# Mutating a nanobody against a cyanobacterial DUF3368 protein

The starting design is a 126-residue nanobody that rests all three CDR loops against a DUF3368 domain-containing protein from Cyanophyceae. All structures and binding outcomes here are computed predictions, not measurements.

Target: MIVVSDTSPITNLAAVNQLTLLHQLYGTIIIPQAVYEEMASLGYAVPGTIEIMTLSWIETRPVTQQNQVNQLLNKLDRGESEGIILALELGADILILDERKGRKVAQSLGLNITGILGLLLEAKQKELIMNIKPIVDQLILKAEFRISETLYRKVLTIAGE

Starting nanobody: EVQLQASGGGLVQAGGSLRLSCAASGRTSDIKAMAWFRQAPGKEREFVTAIGWSGNITSYTDSVKGRFTISRDNAKNTVYLEMNSLKPEDTAVYYCATANLSAPSYWSSGALYDYWGQGTQVTVSS

In silico complex, binder last:
Amino acid sequence: MIVVSDTSPITNLAAVNQLTLLHQLYGTIIIPQAVYEEMASLGYAVPGTIEIMTLSWIETRPVTQQNQVNQLLNKLDRGESEGIILALELGADILILDERKGRKVAQSLGLNITGILGLLLEAKQKELIMNIKPIVDQLILKAEFRISETLYRKVLTIAGE
Amino acid sequence: EVQLQASGGGLVQAGGSLRLSCAASGRTSDIKAMAWFRQAPGKEREFVTAIGWSGNITSYTDSVKGRFTISRDNAKNTVYLEMNSLKPEDTAVYYCATANLSAPSYWSSGALYDYWGQGTQVTVSS
Repeated sequence: MIVVSDTSPITNLAAVNQLTLLHQLYGTIIIPQAVYEEMASLGYAVPGTIEIMTLSWIETRPVTQQNQVNQLLNKLDRGESEGIILALELGADILILDERKGRKVAQSLGLNITGILGLLLEAKQKELIMNIKPIVDQLILKAEFRISETLYRKVLTIAGE
Repeated sequence: EVQLQASGGGLVQAGGSLRLSCAASGRTSDIKAMAWFRQAPGKEREFVTAIGWSGNITSYTDSVKGRFTISRDNAKNTVYLEMNSLKPEDTAVYYCATANLSAPSYWSSGALYDYWGQGTQVTVSS
């Protein structure tokens, strides 16, 4: 299984001490060089920075098709653009991406995408966590994760909580 | 904001075949999965099959495995259900549905699906 992630899923999960869920769900996670550089340039202020530098199951890969990255930059930031193009280059099974515009572009290119809420649901179904609500509430409080009341209630209903 | 039009139902003899289609319109860019559910008279709606809107992942309820095939045409925003070797117990109204949240382990749960079609009747006579 090949899984590529953008920045915010990593920083959000690290902020609530749930980064290991990515390993448990997917095994190895691949991040584009731009995501690594973005996090490394901010240092200790960004949750997950040490982990991307030290964990063997988080791999960094450069994007070779930079002209395709450049074509996306008028719509998306570099991390998202590199995440999408890297996912295409690797034939990724999953791209983890939460930002709305990036998700729409990725889907139009045929990529299979998921976000934090979807992966928490999968984690509960696989019994890696008992409840998603405490984690979602911590994401909202500690990671400044933004979610509409409608989507919050929907995710909890799906989870049976 | 997504409208779903299911079609292709009808009357068929046991052992026969039908092909259902479900065309999506409106804000289709958010679709992550599409599914078919069915409801027989006097029974609860049940999951039949689902397909991811990208990739090659499908799921089938056990009673239809090997007989039903789901497929998609993203250019037409349409999914198809090829139903072969039909049995009288397949008689039901078949509903298509779309989900905007990517959670493949929950494809069999009706709560995942945001938008539902009006349904198409399939009747299998013995």

Numbering runs sequentially along each chain, without an antibody scheme. CDR1 and CDR2 meet the target's helical Q107 and the loop from G110 to T114. CDR3 reaches from that loop across the helices carrying target L121, E122, K154 and I158. Each mutant is built from and compared with the best design so far, called the reference.

## 1. G52S

Does G52S in CDR2 weaken binding?

Prediction: No, it strengthens it, and this mutant becomes the reference. Glycine has no steady target contact, while serine grazes target N112. Binder S54 loses its hydrogen bond to that residue's backbone, so the contacts do not readily explain the gain.

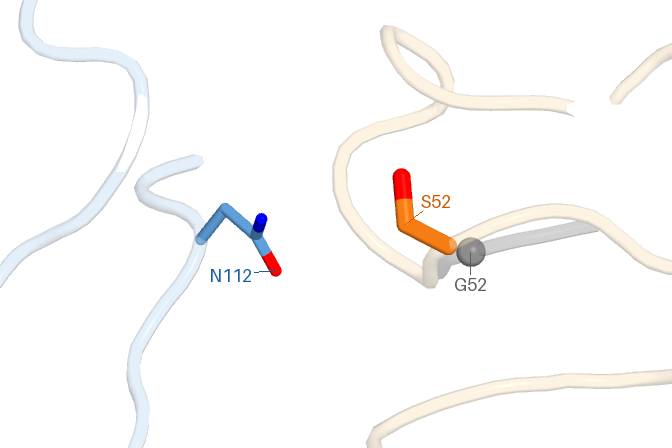
G52S beside target N112, with the old residue in gray, the new in orange and the target in blue. The close-ups each come from a single predicted structure, whose polar contacts are dashed; only those that persist from model to model count as bonds in the text.

## 2. I31S

After I31S in CDR1, does the nanobody attach better than before?

Prediction: No, it attaches far less well. I31 hydrogen-bonds to target Q107 through its backbone, and the mutant cannot be placed reliably on the target. Serine has the same backbone groups, so the larger, nonpolar side chain may be supporting the loop's shape.

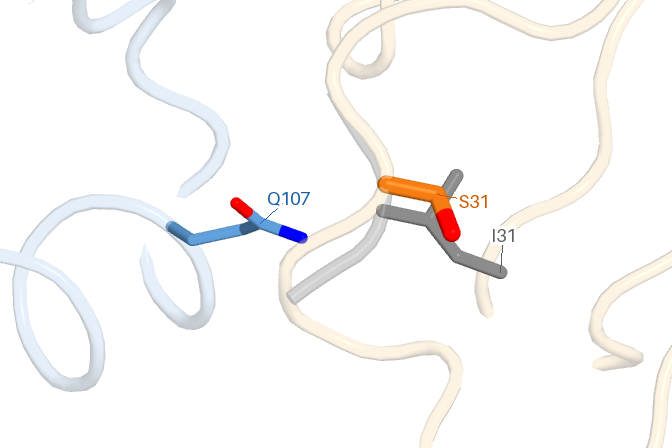
I31S overlaid on the reference's pose, with target Q107.

## 3. A103K

For binding, is A103K in CDR3 an upgrade or a downgrade?

Prediction: A large downgrade. Alanine nestles against target L121, whereas the lysine mutant has no dependable bound arrangement. A long, charged side chain probably fits poorly against this nonpolar spot.

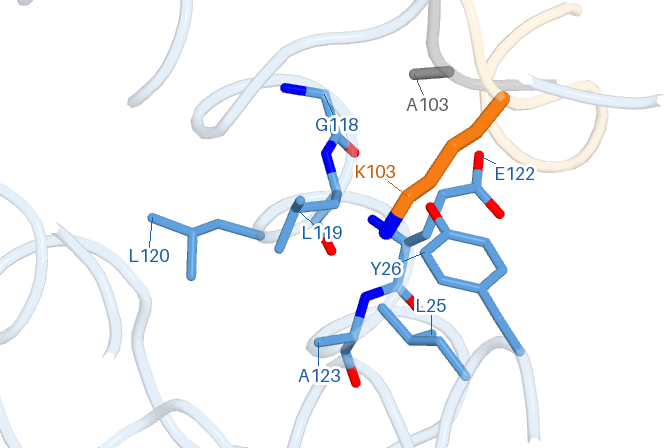
A103K overlaid on the reference's pose, with target residues including L25, Y26, G118 and E122.

## 4. K32I

Does K32I in CDR1 weaken binding?

Prediction: No, it strengthens it, and K32I joins the reference. Lysine hydrogen-bonds to target Q107 but lies near the similarly positive target R103. Isoleucine gives up that bond and keeps the packing against target I113. Binder S52 gains a hydrogen bond to target N112, while binder S54 and I57 settle against the same loop. Relief of charge repulsion plausibly contributes.

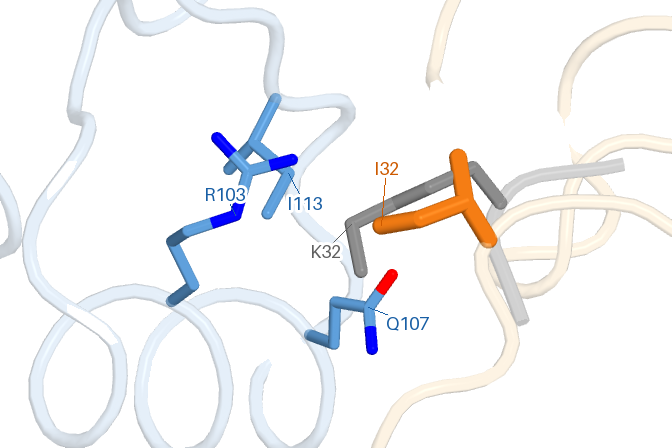
K32I with target R103, Q107 and I113.

## 5. Y106T

Can you say whether the nanobody attaches better after Y106T in CDR3?

Prediction: No, it attaches much less well. Tyrosine lies against target L121, Q125 and I158 and hydrogen-bonds to the L121 backbone. Threonine keeps only the I158 contact, and binder S54 and I57 lose their packing too. It is probably too short to bridge these helices.

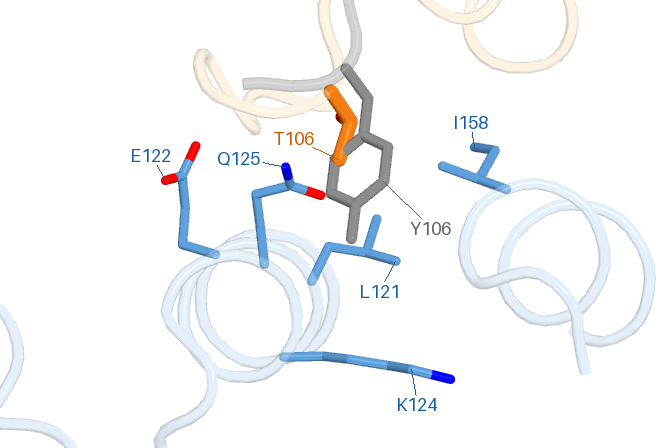
Y106T with target L121, E122, K124, Q125 and I158.

## 6. I57L

Is I57L in CDR2 an upgrade or a downgrade for binding?

Prediction: Neither; it is a sideways move, and I57 stays. Isoleucine rests against target N112, while leucine makes no lasting contact and binder S52 loses its hydrogen bond to N112. Neither interaction seems essential.

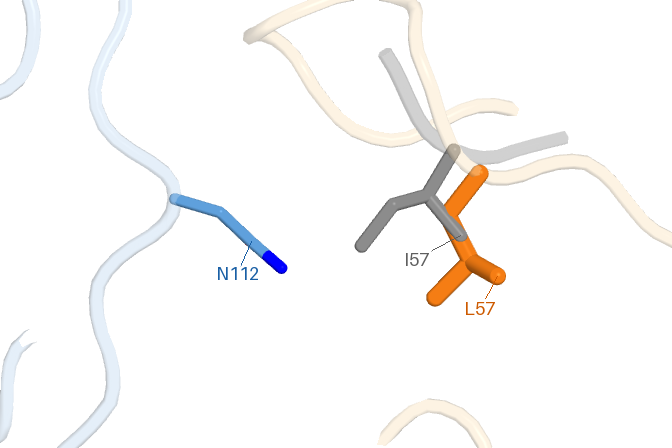
I57L beside target N112.

## 7. S102F

Does S102F in CDR3 weaken binding?

Prediction: No, it strengthens it greatly, and S102F is carried forward. Serine hydrogen-bonds to the backbone of target I113 and touches T114. Phenylalanine trades that bond for packing across target I94, N112, I113 and T114. Binder T28 and W53 also gain hydrogen bonds to target Q107. The ring likely buries a partly nonpolar surface that serine cannot cover.

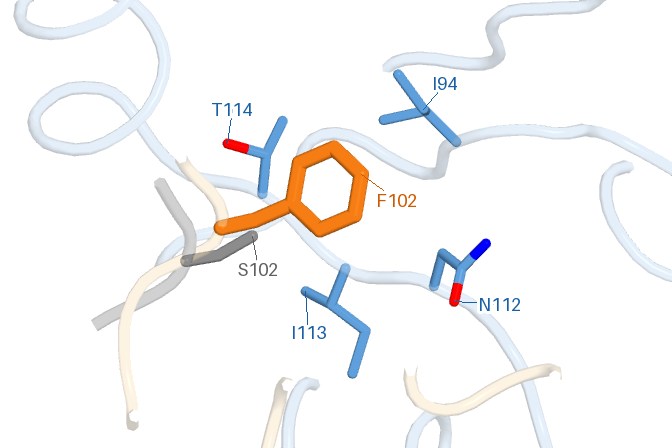
S102F with target I94, N112, I113 and T114.

## 8. D114S

With D114S in CDR3, does the nanobody attach better?

Prediction: No, about as before, so the reference stands. The salt bridge to target K154 becomes a hydrogen bond. Binder N100 also bonds to that lysine, perhaps compensating.

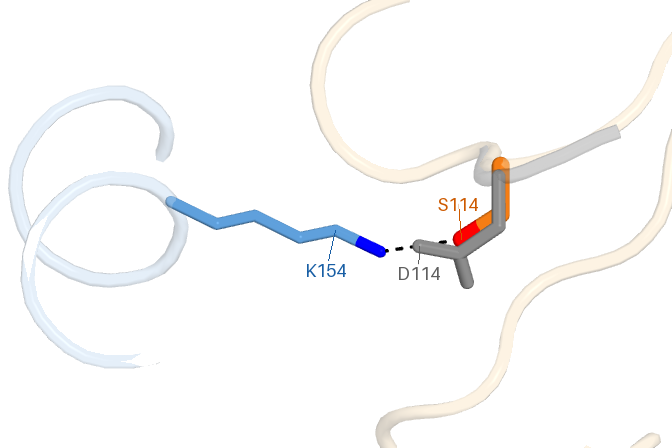
D114S beside target K154.

## 9. N100S

For binding, is N100S in CDR3 a step up or down?

Prediction: Neither, and the reference keeps N100. Asparagine only brushes target R103, and serine brushes both R103 and K154. Elsewhere, binder A111 gains packing while binder L101 loses it, changes that may cancel.

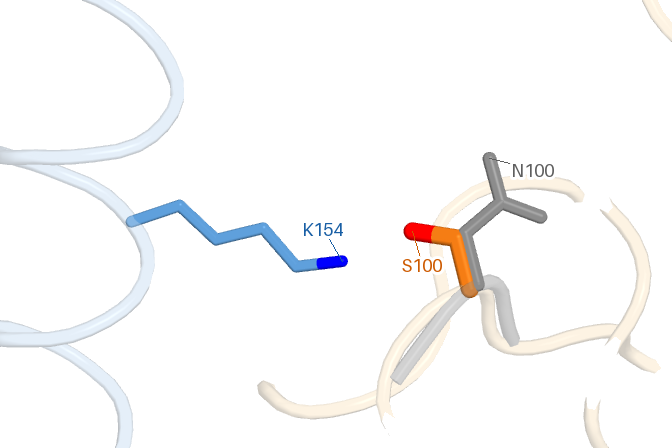
N100S with target K154.

## 10. A111L

Does A111L in CDR3 weaken binding?

Prediction: No, binding looks unaffected, and alanine stays. It lightly touches target K154 and I158, whereas leucine leans on target T157. Extra nonpolar bulk apparently offers little here.

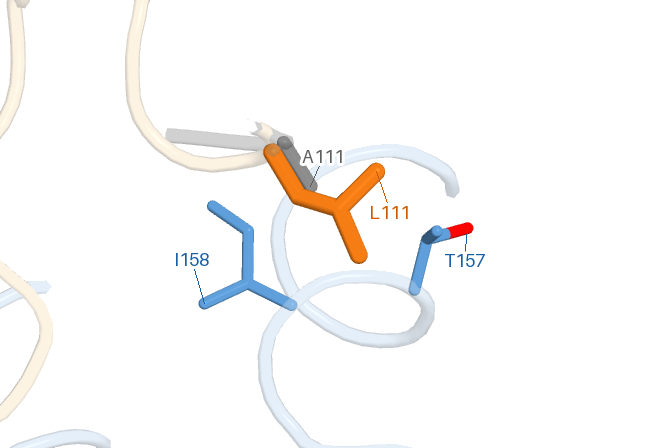
A111L with target T157 and I158.

## 11. S52R

Would you say the nanobody attaches better after S52R in CDR2?

Prediction: No, it attaches far less well. Arginine still hydrogen-bonds to target N112 and adds packing there, while binder D30 gains a salt bridge with target R100. However, binder T28 and W53 lose their hydrogen bonds to target Q107, though binder S29 gains one, and W53 loses its packing against target G110. Arginine's bulk may displace neighbors that serine leaves well seated.

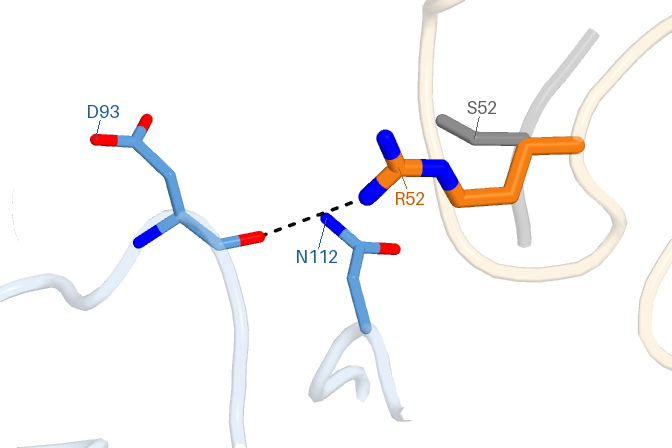
S52R with target D93 and N112.

## 12. N56D

Is N56D in CDR2 a binding upgrade or downgrade?

Prediction: Neither; the reference is unchanged. Asparagine hydrogen-bonds to target N112, while aspartate finds no steady partner. That bond may be dispensable, or offset by a new one from the binder's S29 backbone to target Q107.

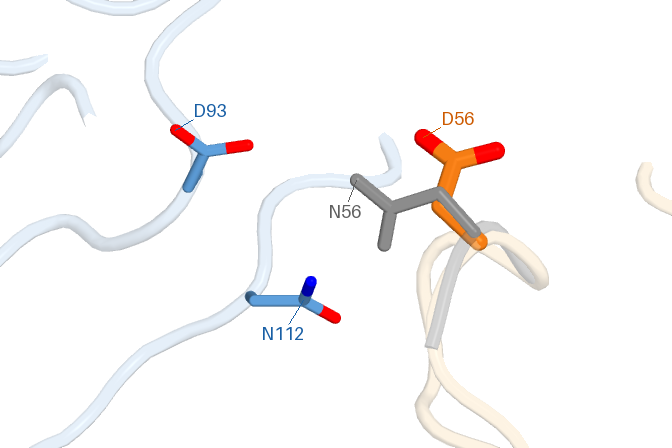
N56D with target D93 and N112.

## 13. D114N

Does D114N in CDR3 weaken binding?

Prediction: No, binding looks much the same, and D114 remains. As with serine, hydrogen bonds from this position and binder N100 replace the salt bridge to target K154. The negative charge appears optional.

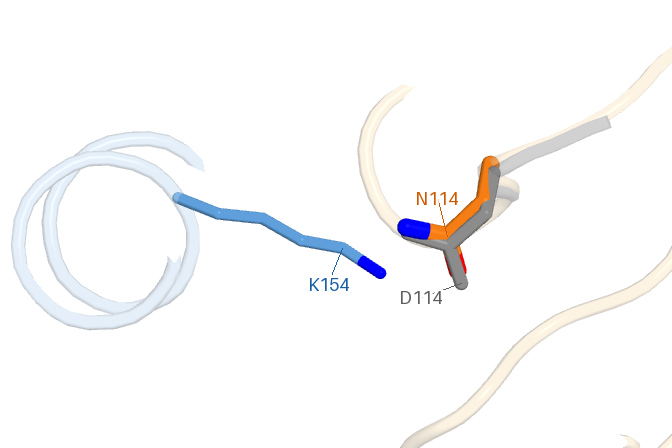
D114N beside target K154.

## 14. D114L

After D114L in CDR3, does the nanobody hold on better?

Prediction: No, about as before, so it is not adopted. Leucine loses the salt bridge and only skims target K154, while binder A111 gains packing against target I158. Even a polar side chain seems unnecessary here.

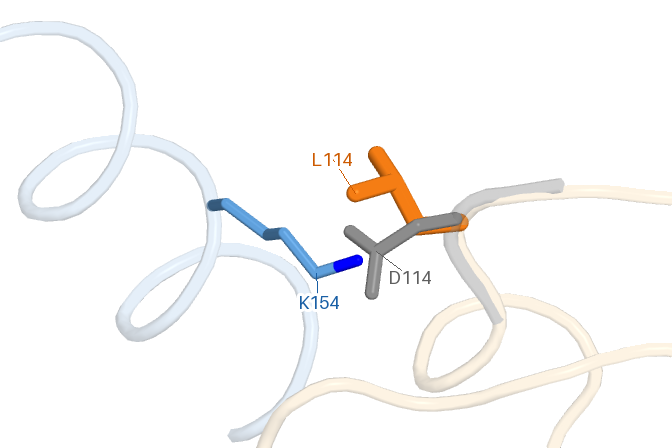
D114L beside target K154.

## 15. N100P

For binding, is N100P in CDR3 an upgrade or a downgrade?

Prediction: Neither; this sideways move leaves the reference in place. Asparagine's faint contact with target R103 gives way to proline packing against target K154. Binder A111 gains contacts with target K154 and I158, yet these additions bring no evident benefit.

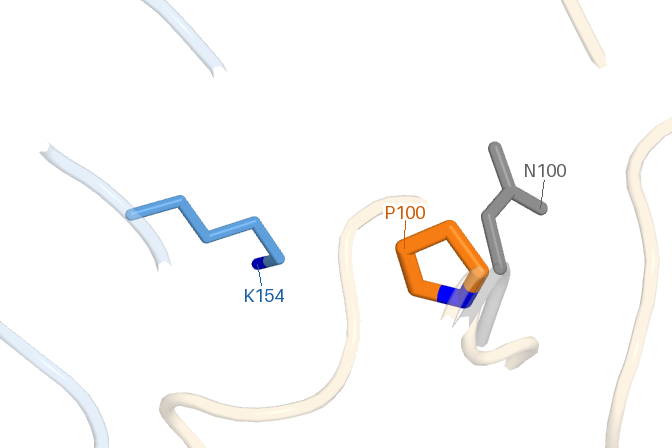
N100P with target K154.

## What the predictions favor

The best design carries K32I, G52S and S102F. It is predicted to bind far better than the start, with a confidently modeled interface.

Final nanobody: EVQLQASGGGLVQAGGSLRLSCAASGRTSDIIAMAWFRQAPGKEREFVTAISWSGNITSYTDSVKGRFTISRDNAKNTVYLEMNSLKPEDTAVYYCATANLFAPSYWSSGALYDYWGQGTQVTVSS

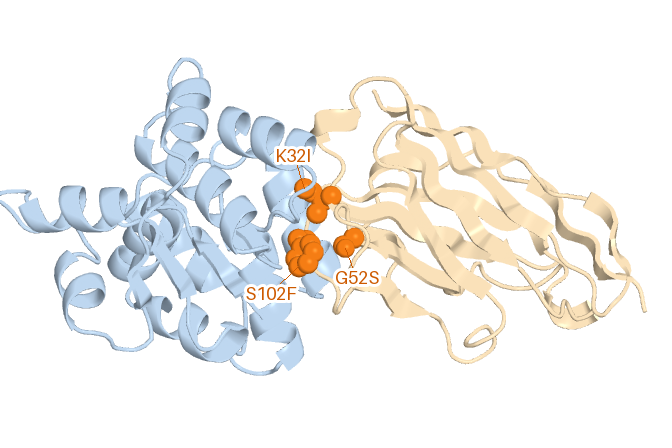
The final complex, with the target pale blue, the binder pale orange and the side chains changed by K32I, G52S and S102F as orange spheres.

The predictions favor aromatic side chains at two CDR3 positions: F102 over target I94 and N112 to T114, and Y106 spanning target L121, Q125 and I158. Between them, small A103 fits against target L121, while binder P104 and S105, both untested, engage target E122.

Around target Q107 and the adjoining loop, the models prefer nonpolar isoleucine at binder positions 31 and 32, and a small, polar serine at 52 beside W53. Binder positions 56, 57, 100, 111 and 114 tolerate the substitutions tried without predicted gain.

The predictions argue against shrinking binder I31 or Y106, and against long, positively charged side chains at binder positions 32, 52 and 103.